The target is the acyl carrier protein of the Pseudomonas syringae group.

Target sequence: MSIEIVDYGVIDFIVKEIDGLNGFDKRAFETFSLASDVQNDLDVDGHDAFELMEHLFEYYEVDFEGYDHFRYFKPESFDIYNLFRPKHRRGQTPIYIGMLHEAVRDKVWDQKKLEARTWPSTPLYSHKSQIPLQGFDVRSK

Starting binder sequence: SNMTEDELVDEVMKSKEKTMFFLLVVLNYLERYPTSSKELKEIHSVVKKIAKRLAEQNGEFEEIYREAVSVGPEEVKEVIRKLLKLLKKVN

Predicted complex (target, then binder):
Amino acid sequence: MSIEIVDYGVIDFIVKEIDGLNGFDKRAFETFSLASDVQNDLDVDGHDAFELMEHLFEYYEVDFEGYDHFRYFKPESFDIYNLFRPKHRRGQTPIYIGMLHEAVRDKVWDQKKLEARTWPSTPLYSHKSQIPLQGFDVRSK
Amino acid sequence: SNMTEDELVDEVMKSKEKTMFFLLVVLNYLERYPTSSKELKEIHSVVKKIAKRLAEQNGEFEEIYREAVSVGPEEVKEVIRKLLKLLKKVN
């Protein structure tokens, strides 16, 4: 990975998508990094995982032919409606924010390339005000 | 809340890209896991509806739609592959 440039347009997009699907925990912004595990750290799985990946790939025109959804988001059993139900399982191959970021930059999901890399744990946002989320934030409620 | 079959098809057909992604994910599942008769029937029913709507929008899908209707659920993978191949070519 190039350490010079993080595309915050992509990061902001991902954060907004996760917030719309499952709620992004603004209180944990200090640990949010390219090394964040989409499923285990951000609680994106099941239908939310399907929607996140679909929205990302469609918006950024990423070639997803090589993407293996069930490598990362394995269901306990298959029902075509499970793609639209609450998540079940953990312990699959980890999928990191850095992988999403680089797939967008590459315009293709290349599993071998993305999984061979390590991602920095440097916080992506240094202040809460940098998080691109709006809404009914009643703070300390 | 319960999503009906028509609601699922409406959702996955919001765009060509979402249709393709859904079909790919279903195909990936069918290639990885043994699938029950019940699951195959459900997938086949959804795939037929997708193929029907594609054929209504673009006559190039008519032959695949007729195939989808004519085959049993156990043959749904080949229908999905054909849909994906043609979807990649159109537009």

All structures and binding outcomes described here are computed, and none has been measured.

## Trial 1

The T4G/F22I/Y29W variant shows far poorer predicted binding than the starting binder, which remains the template (the best design so far). Binder T4 only grazes target Y81, but in binder helix 2, F22 rests against target F50, I80 and L83, while Y29 contacts target F70, P75 and F78 and hydrogen-bonds to the F78 backbone. Reshaping these aromatics may spoil the fit, although the variant cannot be placed reliably and no substitution is isolated.

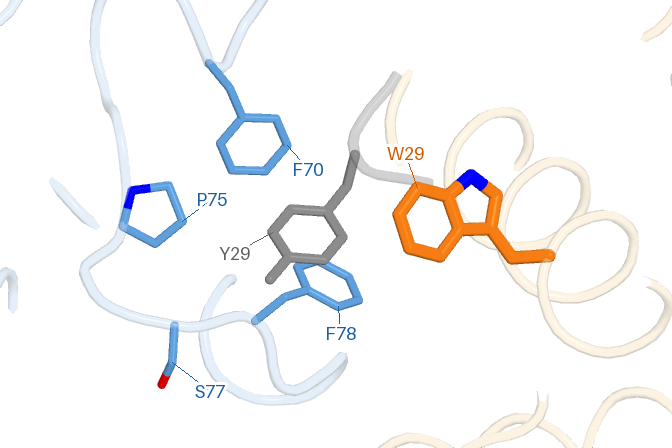
Y29W overlaid on the template's pose near target F70, P75 and F78, with the old side chain gray, the new one orange and target residues blue. Here and below, any dashes link polar atoms that lie close in one sampled model; only those that persist from model to model count as bonds in the text.

## Trial 2

Together, E5Y, K18Q and Y29L are predicted to weaken binding greatly. Binder E5, in helix 1, is peripheral. K18Q removes the charge that pairs with target E51, and Y29L removes the ring lying against target F70, P75 and F78. Either loss could matter, but the variant's pose is too uncertain to tell.

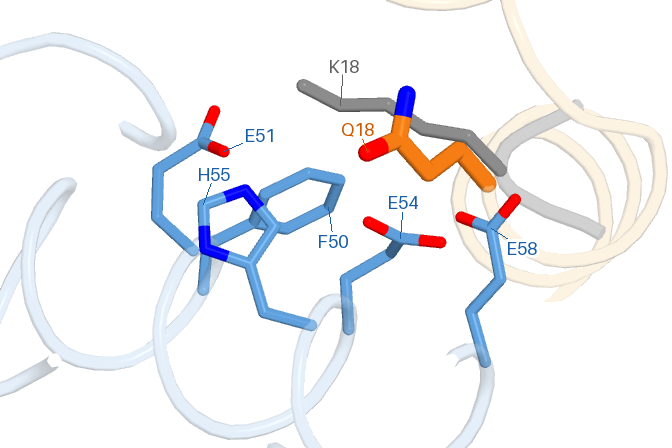
K18Q overlaid on the template's pose near target E51, E54 and E58.

## Trial 3

E11R yields a binder expected to grip the target less firmly than the template does. Binder E11, in helix 1, lies near the like charge of target E51, so arginine would seem complementary. No reliable pose emerges, and the contacts leave the decline unexplained.

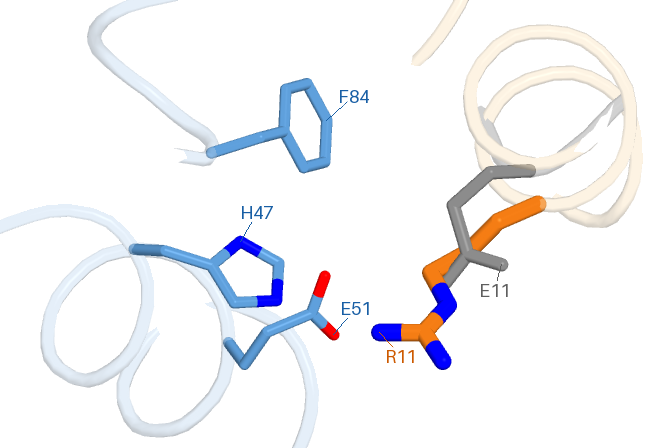
E11R overlaid on the template's pose near target H47, E51 and F84.

## Trial 4

The binder with L8F, S15K and F21Q is predicted to underperform the template and has no dependable pose. Binder L8 contacts target Y81 and F84, and loop residue S15 hydrogen-bonds to target E58. Binder F21 sits among target F50, M53, E54, F57, F64 and Y67. Polar glutamine probably suits this largely hydrophobic pocket poorly, though the other substitutions may contribute.

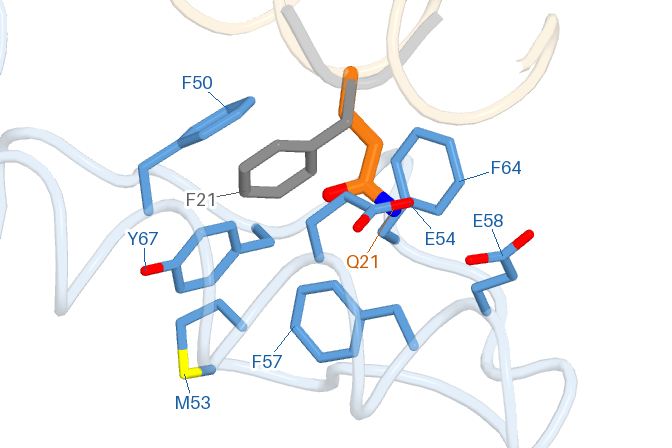
F21Q among target F50, M53, F57, F64 and Y67.

## Trial 5

The E17A variant shows better predicted binding and becomes the template. Binder E17, in helix 2, presses against target E58, bringing negative charges together. Alanine keeps the contact and presumably relieves the repulsion. Elsewhere, binder R32 gains contact with target R71, and binder K88 gains a salt bridge to target D63.

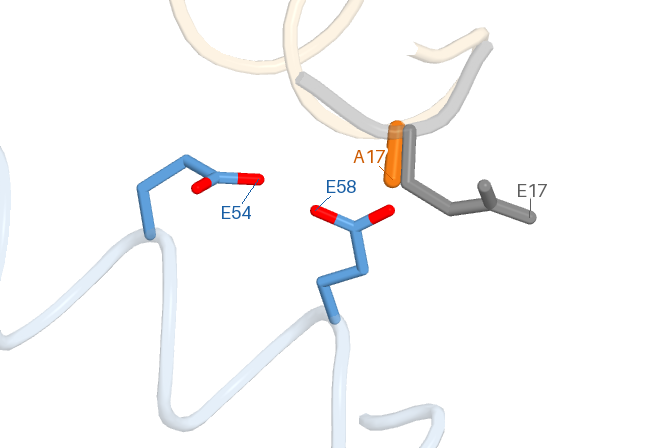
E17A beside target E54 and E58.

## Trial 6

F21W with R32Y sharply weakens computed binding, leaving no credible pose. Tryptophan may be too large for the pocket that holds binder F21. Tyrosine, meanwhile, cannot reproduce the salt bridge from binder R32 to target D68. The two effects cannot be separated.

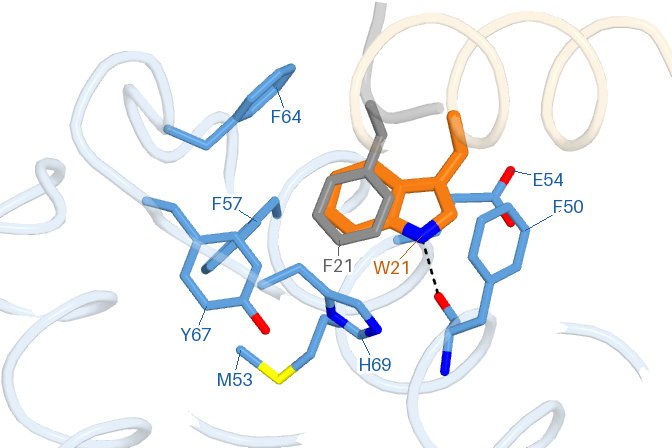
F21W among target F50, M53, F57, F64 and Y67.

## Trial 7

E11R, now on the E17A template, yields a binder predicted to hold the target far less firmly. Binder E11 still lies near target E51 and also touches target F84. Reversing its charge again gives no reliable pose, for reasons the contacts do not reveal.

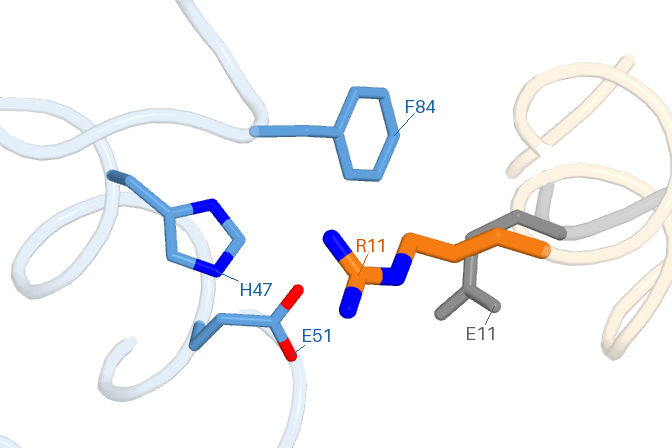
E11R overlaid on the template's pose near target H47, E51 and F84.

## Trial 8

The binder with M20K roughly matches the template in predicted binding and is not carried forward. Like methionine, lysine at this helix 2 position lies against target F64, probably through the hydrocarbon part of its side chain. The salt bridge from binder K88 to target D63 disappears at no evident cost.

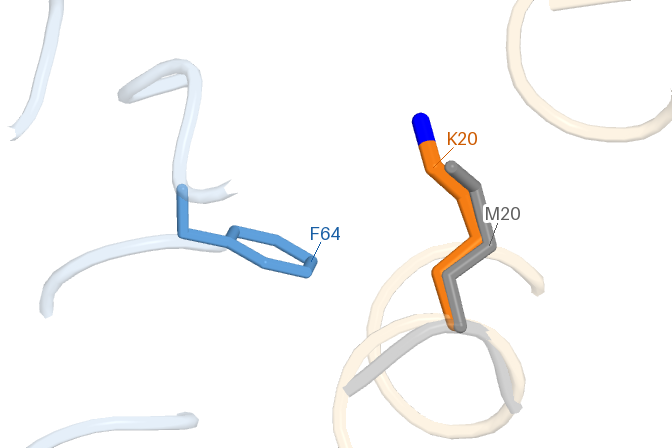
M20K beside target F64.

## Trial 9

The N28R/K88R variant shows better computed binding and becomes the template. Binder N28 contacts target D68 and F70 and hydrogen-bonds to the backbone of target H69. R28 keeps the D68 contact and bonds instead to the backbone of target E65. In binder helix 5, R88 retains the salt bridge to target E65 but not that to D63. Arginine's reach and hydrogen-bond donors plausibly suit this acidic loop, though neither substitution is tested alone.

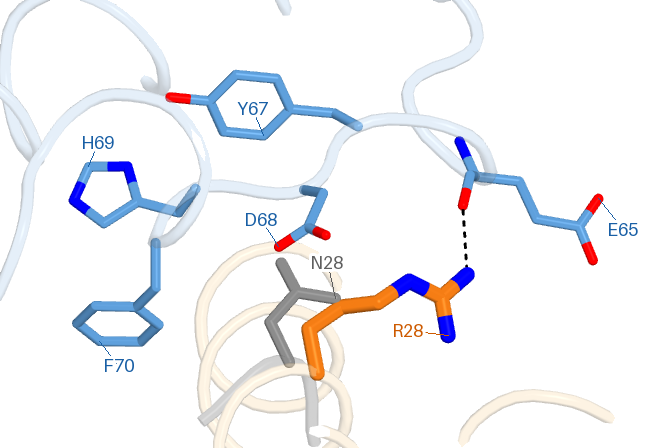
N28R beside target E65, D68, H69 and F70.

## Trial 10

In combination, S15Y, Y33F and E39Q weaken predicted binding. Binder Y15 trades the serine's hydrogen bond to target E58 for one to E54 and leans on both. Binder F33 sits more closely against target F70, and binder Q39 hydrogen-bonds to the backbone of target F78. Binder I43, however, loses its contact with F78. That loss may outweigh the additions, but the cause is unresolved.

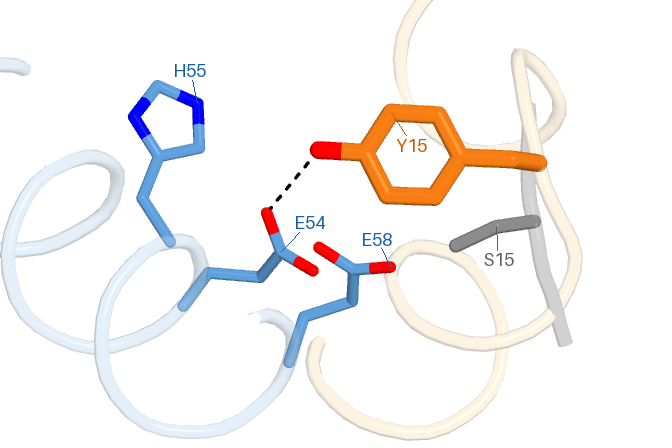
S15Y beside target E54, H55 and E58.

## Trial 11

E11R, on the template carrying E17A, N28R and K88R, yields a binder predicted to grip the target more firmly, and it is retained. Binder R11 forms a salt bridge with target E51, while binder K18 shifts from E51 to pair with target E54 and E58. This arrangement may cover the acidic helix better. Because the same substitution fares worse in trials 3 and 7, its benefit appears to depend on the rest of the binder.

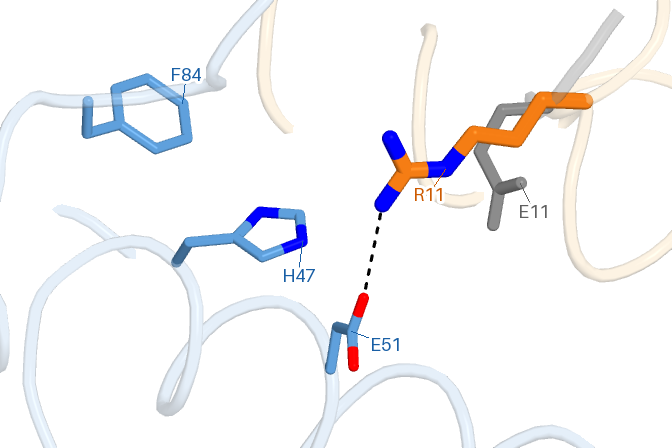
E11R near target H47, E51 and F84.

## Trial 12

The binder with L8W, F21N and V46A is predicted to fall far short of the template and cannot be positioned with confidence. Binder L8 contacts target I80 and Y81, and binder V46, in helix 3, also meets I80. Enlarging one and trimming the other may disturb this hydrophobic patch, while small, polar asparagine would probably leave the pocket around binder F21 underfilled.

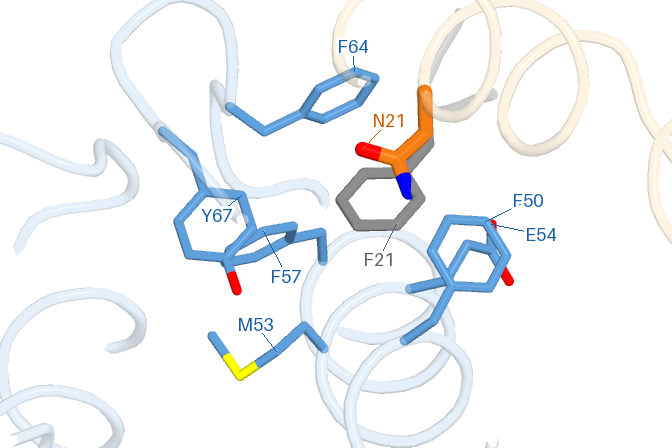
F21N among target F50, M53, F57, F64 and Y67.

## Trial 13

The M3Q/K18N/F21K variant shows much poorer predicted binding, with no settled pose. Binder M3 only brushes target Y81. K18N removes the charge that pairs with target E54 and E58, and F21K offers a charged group to a mostly nonpolar pocket. These two are the likelier causes, though neither is isolated.

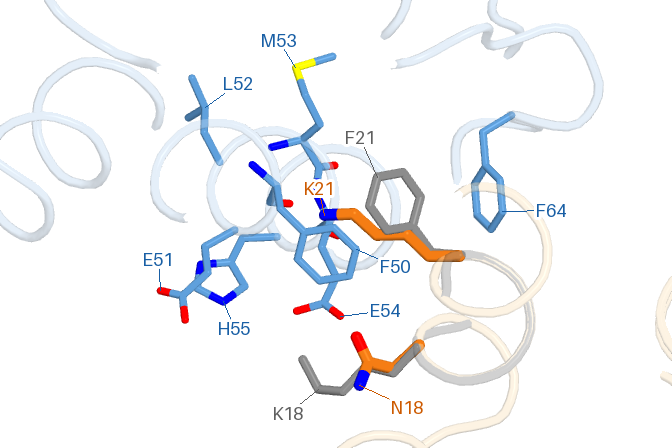
F21K and K18N overlaid on the template's pose near target F50, E51, M53, E54 and F64.

## Trial 14

F21L with R32M greatly weakens predicted binding, and the pose is again uncertain. Leucine keeps binder position 21 hydrophobic but lacks a ring to set against the target's aromatics. Methionine at binder position 32 cannot form the salt bridge to target D68. As in trial 6, either position could be responsible.

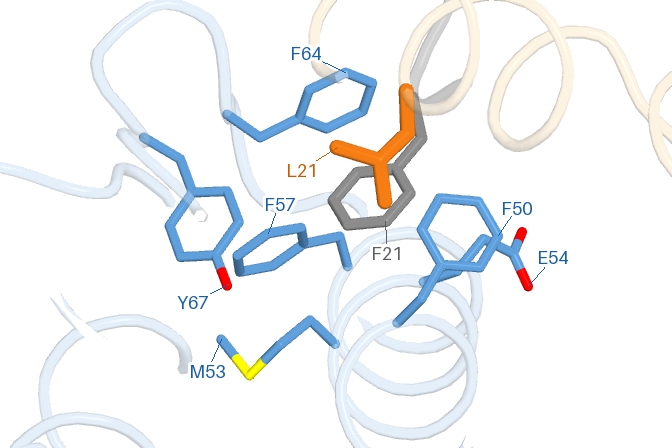
F21L among target F50, M53, F57, F64 and Y67.

## Trial 15

E5I, S37K and E39D yield a binder expected to grip the target more firmly, and it becomes the template. In binder helix 3, D39 rests against target F78, which E39 only grazes in the preceding template. Binder position 5 remains marginal to target Y81, and position 37 has no persistent target contact before or after. The salt bridge from binder R11 to target E51 is lost, so the contacts explain little of the gain.

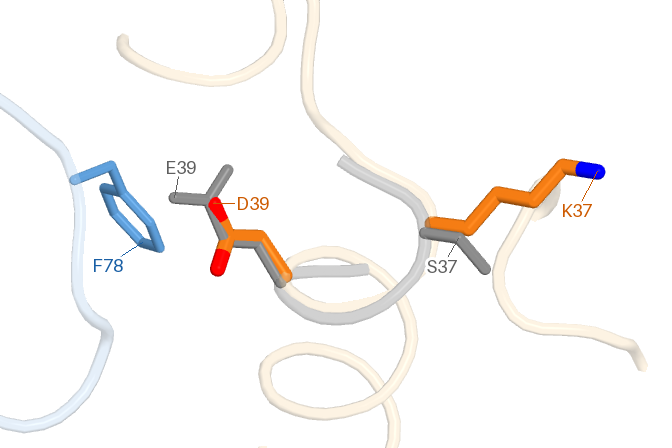
E39D and S37K, shown with target F78.

## Trial 16

The binder with A17K is predicted to underperform the template. Lysine touches target E58, as alanine does, but forms no salt bridge despite its opposite charge. Since alanine also outperforms glutamate here, small size may matter more than charge.

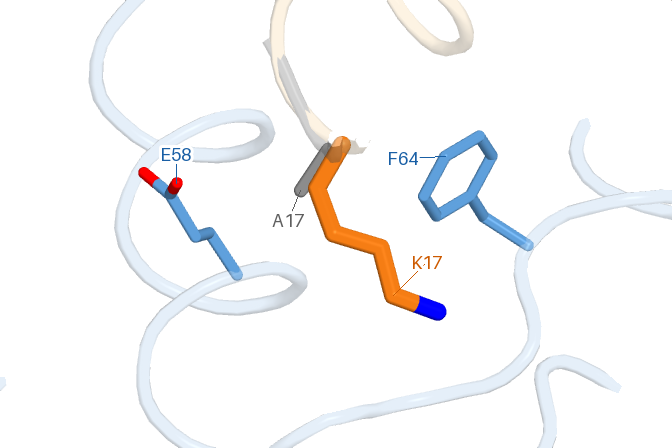
A17K near target E58 and F64.

## Trial 17

The L24H variant shows poorer computed binding. Histidine keeps the helix 2 leucine's contacts with target F64 and E65 and adds hydrogen bonds to the backbone of target F64 and Y67. However, binder R28 loses its own bond to the Y67 backbone, binder M20 leaves target F64, and binder L8 moves from target I80 to F84. The polar ring may displace useful neighbouring contacts, and regaining the salt bridge from binder R11 to target E51 does not compensate.

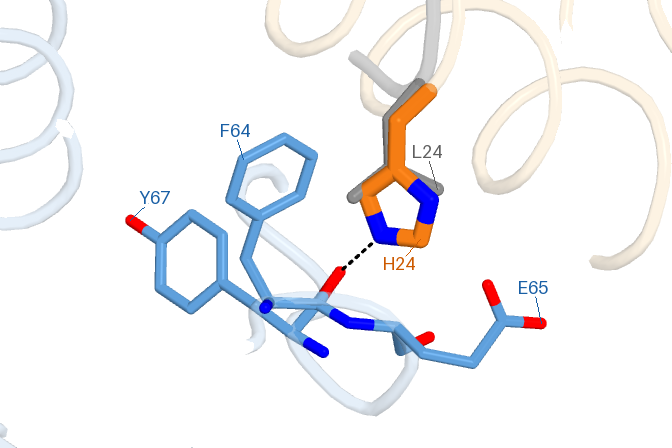
L24H beside target F64, E65 and Y67.

## Final design and target preferences

The best design comes from trial 15 and carries E5I, E11R, E17A, N28R, S37K, E39D and K88R. It is predicted to bind far better than the starting binder, and its interface is modelled with confidence.

Final binder sequence: SNMTIDELVDRVMKSKAKTMFFLLVVLRYLERYPTSKKDLKEIHSVVKKIAKRLAEQNGEFEEIYREAVSVGPEEVKEVIRKLLKLLRKVN

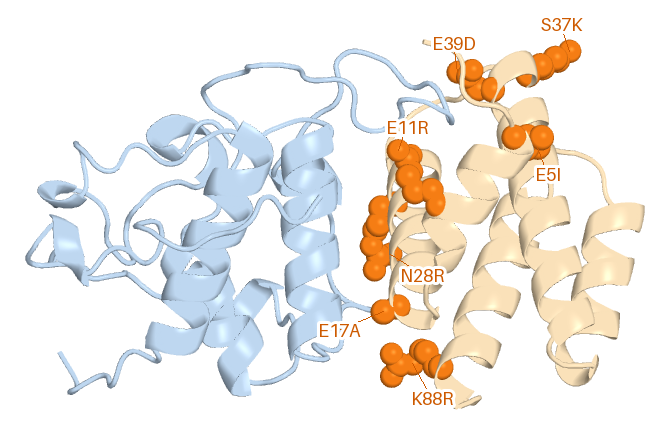
The final complex, with the target pale blue, the binder pale orange and side chains that differ from the start as orange spheres.

The predictions favor a hydrophobic face on binder helix 2. F21 fills the pocket lined by target F50, M53, F57, F64 and Y67; F22 and V25 adjoin target F50; L24 covers target F64; and Y29 meets target F70, P75 and F78. Binder L8, I43 and V46 extend this surface over target F78, I80 and Y81. Every variant replacing F21, F22 or Y29 fares worse, although always alongside other substitutions.

Around this core, the predictions favor positive binder residues facing acidic ones: K18 at target E54 and E58, R28 and R32 near target D68, and R88 at target E65. Binder position 17 does best with small, neutral alanine, position 20 tolerates lysine, and arginine at position 11 helps only in one of the templates tested. The models argue against long charged side chains at position 17, histidine at position 24, and combinations that disturb the aromatic core. An added hydrogen bond or salt bridge does not by itself ensure better predicted binding.